Student: This site on AlpA, a phage transcriptional regulator from Desulfovibrio, mixes acidic and basic side chains with alanines and glycines that offer little to grip. How does an antibody Fv hold such a surface?

Tutor: It has to reconcile charge, shape and hydrogen bonding. Nothing here comes from an assay: the structures and all effects on binding are a model's predictions.

Student: The target is MTTHEIMAIPPAIPLEGFVRTKQVLQMFPIGRTTLWRKIRAGKFPKPRKLGPKTSVWDVAELRALKDSIMREDGNEQF

The starting Fv, numbered sequentially along each chain, is VH: QVQLQESGPGLVAPSQSLSITCTVSGFSLTDRSVNWVRQPPGKGLEWLGMISDDGKTAYNSALKSRLSISKDNSKSQVFLKMNSLHTDDTARYYCARKNLHYLDYWGQGTTVTVSS VL: DIVLTQSPASLSASVGETVTITCRASGNVGVFLAWYQQKQGKSPQLLVYYAKILADGVPSRFSGSGSGTQYSLKINSLQPDDFGSYYCQHMERGATFGGGTKLEIK

Folding the sequences together gives this model.
Amino acid sequence: MTTHEIMAIPPAIPLEGFVRTKQVLQMFPIGRTTLWRKIRAGKFPKPRKLGPKTSVWDVAELRALKDSIMREDGNEQF
Amino acid sequence: QVQLQESGPGLVAPSQSLSITCTVSGFSLTDRSVNWVRQPPGKGLEWLGMISDDGKTAYNSALKSRLSISKDNSKSQVFLKMNSLHTDDTARYYCARKNLHYLDYWGQGTTVTVSS
Amino acid sequence: DIVLTQSPASLSASVGETVTITCRASGNVGVFLAWYQQKQGKSPQLLVYYAKILADGVPSRFSGSGSGTQYSLKINSLQPDDFGSYYCQHMERGATFGGGTKLEIK
Repeated sequence: MTTHEIMAIPPAIPLEGFVRTKQVLQMFPIGRTTLWRKIRAGKFPKPRKLGPKTSVWDVAELRALKDSIMREDGNEQF
Repeated sequence: QVQLQESGPGLVAPSQSLSITCTVSGFSLTDRSVNWVRQPPGKGLEWLGMISDDGKTAYNSALKSRLSISKDNSKSQVFLKMNSLHTDDTARYYCARKNLHYLDYWGQGTTVTVSS
Repeated sequence: DIVLTQSPASLSASVGETVTITCRASGNVGVFLAWYQQKQGKSPQLLVYYAKILADGVPSRFSGSGSGTQYSLKINSLQPDDFGSYYCQHMERGATFGGGTKLEIK
């Protein structure tokens, strides 16, 4: 195992606060293009702006979405 | 800019049918569900039904036998039809866009009065 | 079918007061509860979704809470612009609204 392989432990998703696109895709393992298509379709939360180039998601909102997917029995496709 | 606008007949006689058109802009009907909600004068909001991005519909169970929702994706229009009108159907009728599990954009509504 | 029961049906309060409006669901609705504000003669506007997340542009003096079958909307330090009607809403497959709460100036 090389040094860079040992260093590849993925960062934890915080219980509260904000995350960026990379962490969102860790939590919802879909492609980046799929993420933005779902946002356009109103099936994934839009990011919030903390600054002009800083787009983040509220973890609480992402958890609510995760709960909705696990709760639904195929009524609305994710 | 997302907009929804309702257009309806204004005054309709009892026992006849109501037809309302919701014209949308700023999004595609192939991407989003549109819902219908009404509000009788001085009363609360009542969900009527919806048409999904893929054309499937769902209706308020109390009104289902009288309601029909359809759309024309190419014209950006959603249609509400209600048969066998009663005076109790007098209300302001709204169309609204679904986002996740709530309605994020609403039209201004159109008032329909059912009276002889 | 889920039924939402709001209370009170109407409420009078003064500017600067704190008020709480409740919504009880006939079954577990989880996080799928939203709150809307409707001012006289206007369309409803989203205030809170997923029980407690504020919609864009909503002042922090509004807050939503609850889970399961019991939910609340709290408005701290009422402003003149806050008077109007408030509705809770559940939406998964279909939708339903609570009966509404009319908030009037005392």

With that as the reference, what do light-chain F32Y in CDR-L1 and E92A in CDR-L3 do?

Tutor: This variant is predicted to bind better and becomes the reference. F32 lies against the target's S68 and R71, whereas Y32 hydrogen-bonds to the helical backbone at A64 and S68. A92 gives up a salt bridge to R71. The added hydroxyl may outweigh that loss, but neither mutation is isolated.

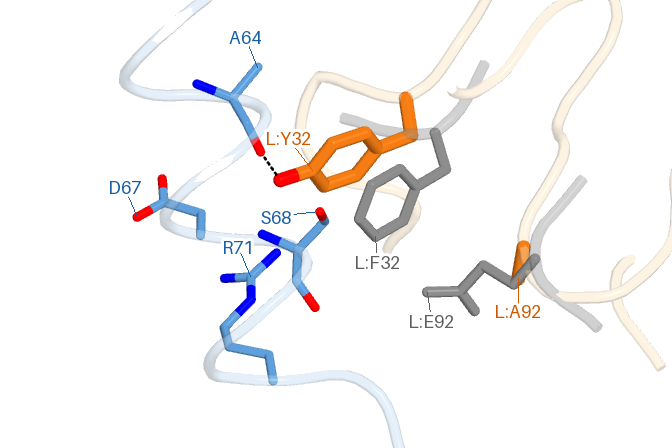
Light-chain F32Y and E92A near target A64, S68 and R71, with old side chains gray, new ones orange and target residues blue. In every panel, a dashed line is a polar contact in that particular model; some don't hold up in repeat predictions, and the text doesn't count them.

Student: And heavy-chain D53Y in CDR-H2, with light-chain V31F in CDR-L1 and I53Y in CDR-L2?

Tutor: Predicted binding is far weaker. In the reference, D53 pairs with target K43, V31 grazes A64, and I53 rests on A60 and E61. Three aromatic rings may crowd the interface, but the variant has no reliable placement to confirm that.

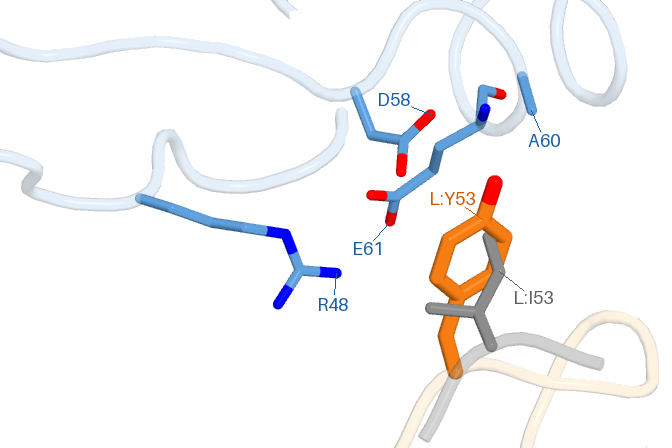
Light-chain I53Y beside target A60 and E61.

Student: What about heavy-chain R32W in CDR-H1?

Tutor: Predicted binding is about the same, so the reference stays. Like arginine, tryptophan covers target A41 and G42 and hydrogen-bonds to R40's backbone. It loses the bond to A41, while heavy-chain D31 gains one with K43. Positive charge seems unnecessary here.

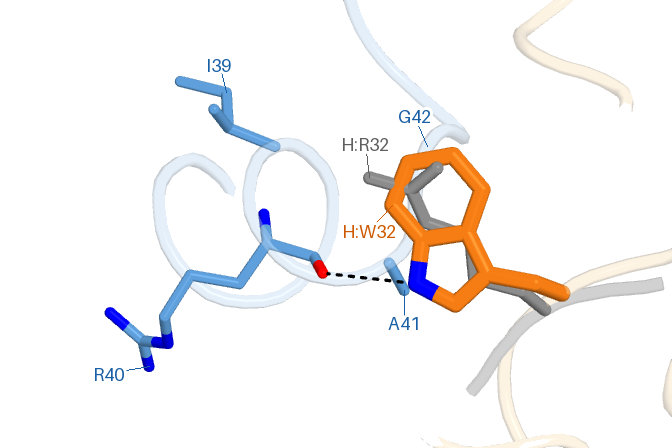
Heavy-chain R32W beside target R40, A41 and G42.

Student: Suppose heavy-chain R32K comes with light-chain Y32L?

Tutor: That pair is expected to hurt badly, and its docking is uncertain. Lysine has fewer ways than arginine to bond with the target's R40 and A41 backbone, and leucine cannot reproduce tyrosine's bonds to A64 and S68. Either could be responsible.

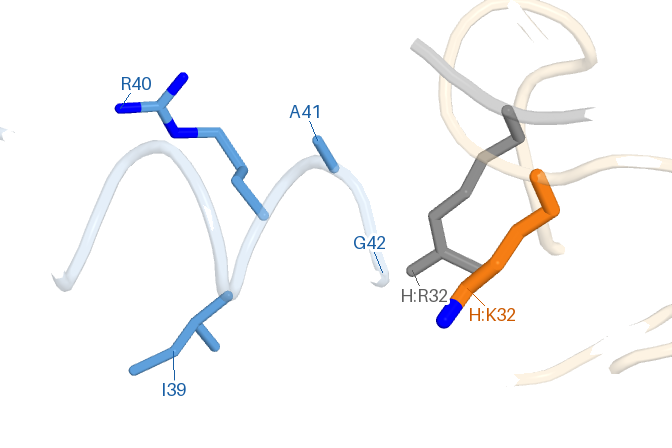
Heavy-chain R32K near target R40, A41 and G42.

Student: How about light-chain Y49H, in the framework, with Y50W in CDR-L2?

Tutor: It is a poorer predicted binder. H49 still touches target E61 but loses tyrosine's hydrogen bonds to E61 and R48, perhaps because it is shorter. W50 adds L65 to its contacts with E61 and A64, while light-chain Y32 stops lying against A64.

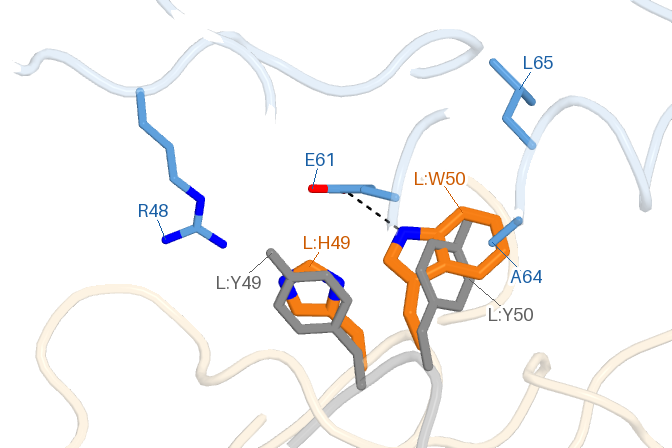
Light-chain Y49H and Y50W near target R48, E61, A64 and L65.

Student: And heavy-chain D53F with light-chain Y50L?

Tutor: They are expected to reduce affinity sharply. Phenylalanine cannot form aspartate's salt bridge to target K43, and leucine lacks the flat ring that covers E61 and A64. With the complex unresolved, the blame cannot be divided.

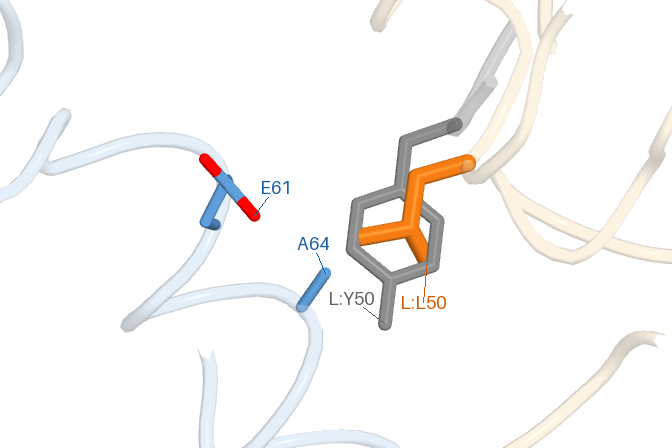
Light-chain Y50L near target E61 and A64.

Student: What does light-chain Y50M do alone?

Tutor: It is predicted to bind worse. Methionine still meets target E61 and A64, and light-chain V31 gains contact with A64, so the contacts don't explain it. A rigid ring may suit this helix better than a flexible chain.

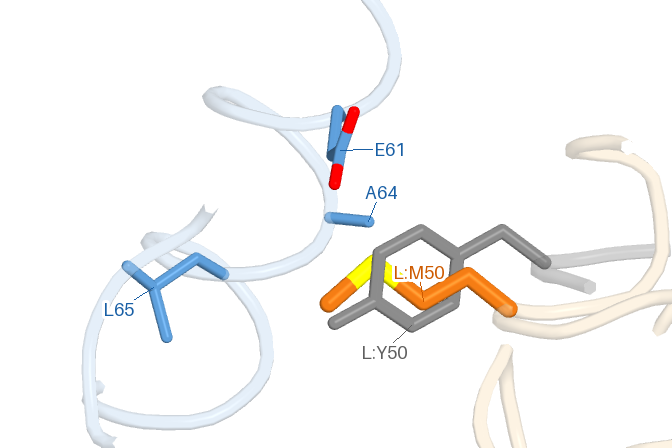
Light-chain Y50M beside target E61, A64 and L65.

Student: What about heavy-chain D53E with light-chain Y32F?

Tutor: Predicted binding is weaker. E53 keeps the salt bridge to target K43 but brings its negative charge close to E76. F32 lies against D67, S68 and R71, without tyrosine's backbone hydrogen bonds. Both are plausible costs.

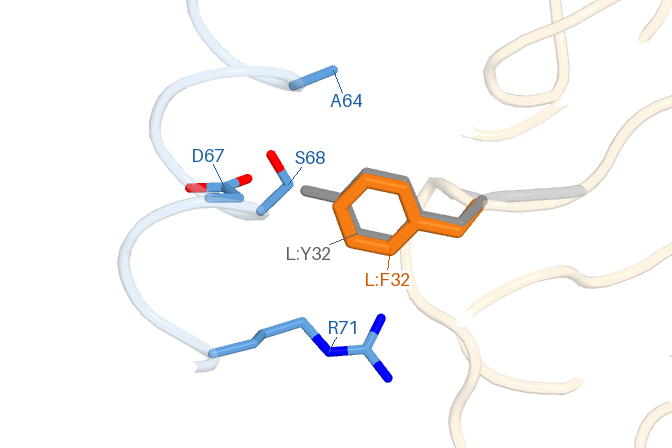
Light-chain Y32F near target A64, D67, S68 and R71.

Student: And heavy-chain N99Q in CDR-H3?

Tutor: It is expected to help, and joins the reference. Asparagine only brushes target G42; glutamine settles against it and hydrogen-bonds to F44's backbone, probably thanks to its extra methylene. Nearby, heavy-chain D31 gains contact with R40, while R32 loses its bond to A41.

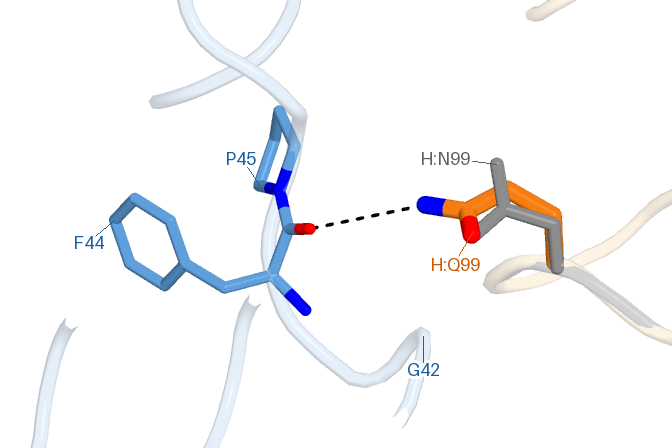
Heavy-chain N99Q beside target G42, F44 and P45.

Student: How does light-chain Y50S fare?

Tutor: It is a much poorer predicted binder. Serine loses contact with target E61 and A64. Light-chain Y32 also lets go of A64, though it gains a bond to S68. I infer that the Y50 ring both covers the helix and helps position Y32.

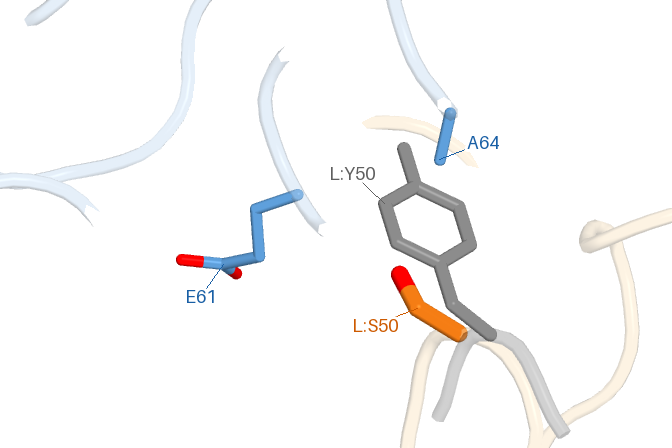
Light-chain Y50S near target E61 and A64.

Student: What about heavy-chain K56R in CDR-H2 with L103F in CDR-H3?

Tutor: Predicted binding is essentially unchanged, and neither is kept. Both positions lack lasting contact with the target, before and after.

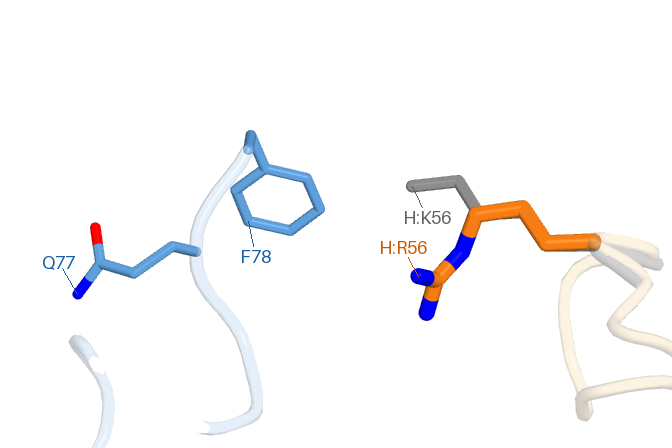
Heavy-chain K56R near target Q77 and F78.

Student: And heavy-chain S52W in CDR-H2?

Tutor: It is expected to hurt. Serine makes no persistent contact, whereas tryptophan touches target E76 and hydrogen-bonds to it. That apparent gain doesn't explain the outcome.

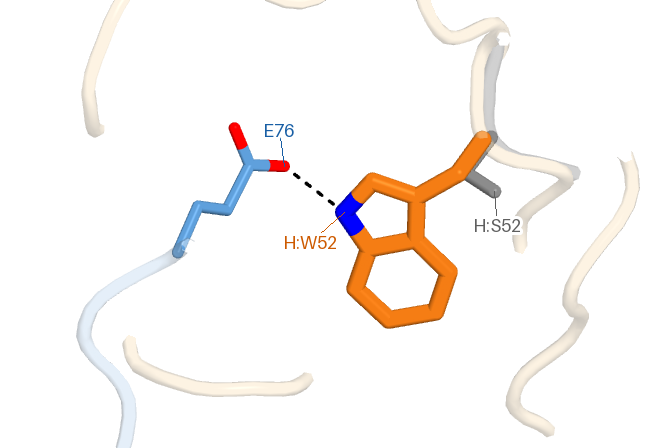
Heavy-chain S52W beside target E76.

Student: What if heavy-chain S52W and K56R come with light-chain A51T in CDR-L2?

Tutor: Together they are expected to enhance affinity, and all three enter the reference. W52 now hydrogen-bonds to target N75's backbone. Heavy-chain K98 and L100 also gain bonds to N75, and H101 leans against it. R56 and T51, like their predecessors, stay off the target. They may help tryptophan engage this loop differently, but no single mutation earns the credit.

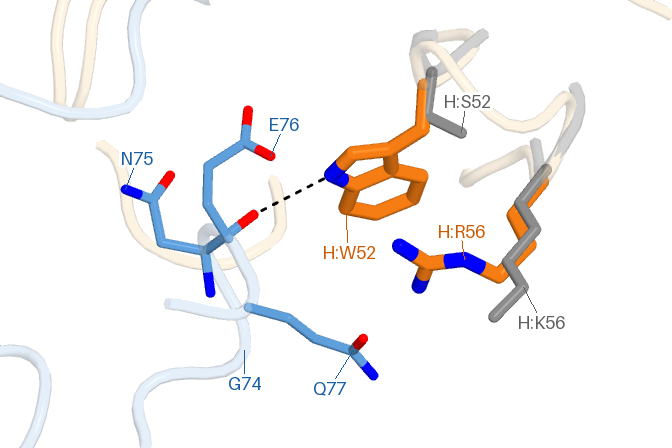
Heavy-chain S52W and K56R near target G74, N75, E76 and Q77.

Student: How about heavy-chain S33E in CDR-H1 with K98F in CDR-H3?

Tutor: The variant is predicted to bind far worse, with no dependable structure. Phenylalanine cannot replace K98's hydrogen bond to target N75 or its salt bridge to E76. S33 skims E76, so glutamate there could add repulsion.

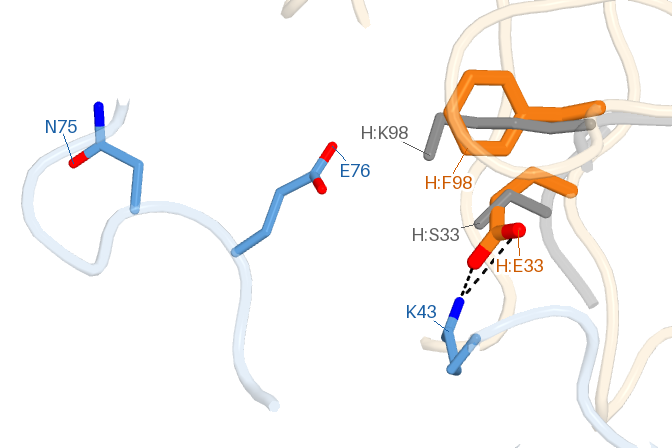
Heavy-chain S33E and K98F near target K43, N75 and E76.

Student: And light-chain G30A in CDR-L1 with Y50R?

Tutor: Predicted binding is much weaker, and the model cannot place the Fv reliably. G30 sits just within reach of target R71. Arginine might seem a match for E61, but it replaces the ring covering E61 and A64. That loss is my suspect, though G30A may contribute.

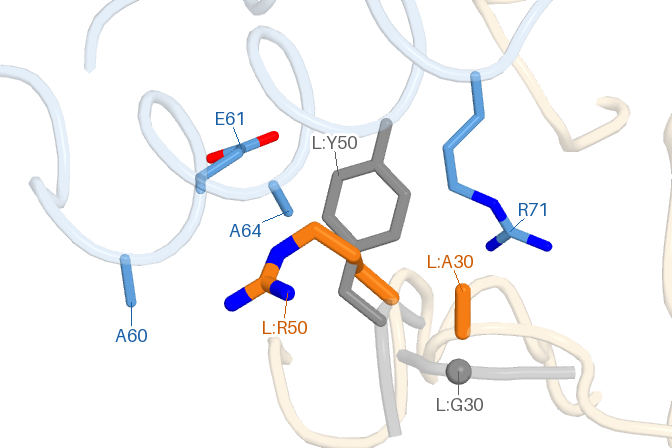
Light-chain G30A and Y50R near target E61, A64 and R71.

Student: What does heavy-chain L103F do by itself?

Tutor: It gives a better predicted binder and is carried forward. Neither side chain holds the target, and light-chain Y32 loses a contact with R71, so the contacts offer no explanation. Phenylalanine might steady CDR-H3 from within.

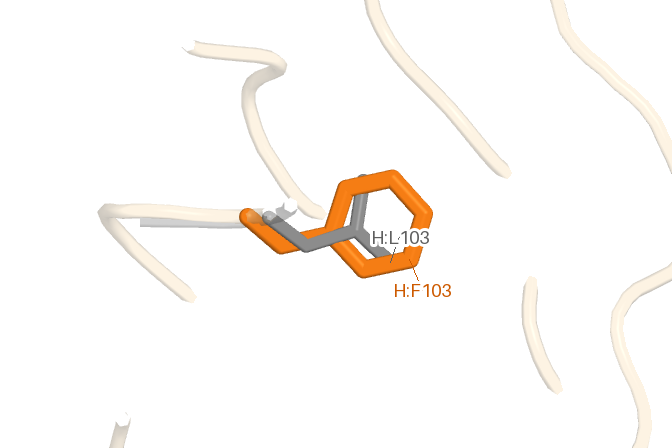
Heavy-chain L103F, with no target residue close enough to draw.

Student: And heavy-chain D53S?

Tutor: It is expected neither to help nor to hurt much, so D53 stays. Serine loses the salt bridge to target K43, which suggests that bridge is dispensable. The earlier aromatic variants here probably suffer from bulk or from their accompanying mutations.

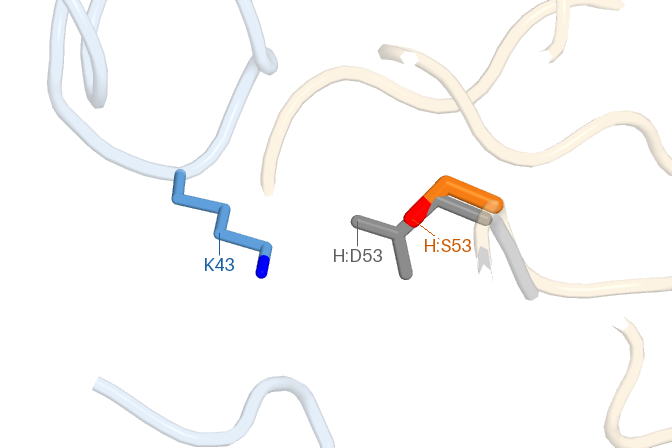
Heavy-chain D53S near target K43.

Student: Which design comes out best overall?

Tutor: The one with heavy-chain S52W, K56R, N99Q and L103F, and light-chain F32Y, A51T and E92A. It is predicted to bind far better than the start, with a confidently modelled interface.

Its sequence is VH: QVQLQESGPGLVAPSQSLSITCTVSGFSLTDRSVNWVRQPPGKGLEWLGMIWDDGRTAYNSALKSRLSISKDNSKSQVFLKMNSLHTDDTARYYCARKQLHYFDYWGQGTTVTVSS VL: DIVLTQSPASLSASVGETVTITCRASGNVGVYLAWYQQKQGKSPQLLVYYTKILADGVPSRFSGSGSGTQYSLKINSLQPDDFGSYYCQHMARGATFGGGTKLEIK

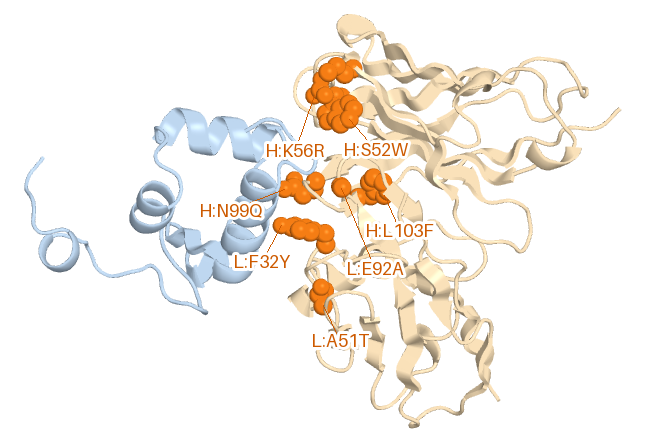
The final complex, with the target pale blue, the binder pale orange and side chains that differ from the start as orange spheres.

Student: So what does this target want from a binder?

Tutor: The predictions favor light-chain tyrosines along the target's E61 to S68 helix: Y50 as a flat cover, Y32 bonding to backbone, and Y49 bonding to R48 and E61. Y50 has the clearest evidence, since it is also replaced alone.

In the heavy chain, they favor Q99's long amide and L100's hydrophobic side chain at the target's G42 to P45 loop, and positive K98 at N75 and E76. Position 32 accepts arginine or tryptophan, and 53 aspartate or serine. W52 and F103 are favored only in some backgrounds.

They argue against replacing those tyrosines or adding several bulky rings at once, and, more tentatively, against putting acidic side chains near target E76.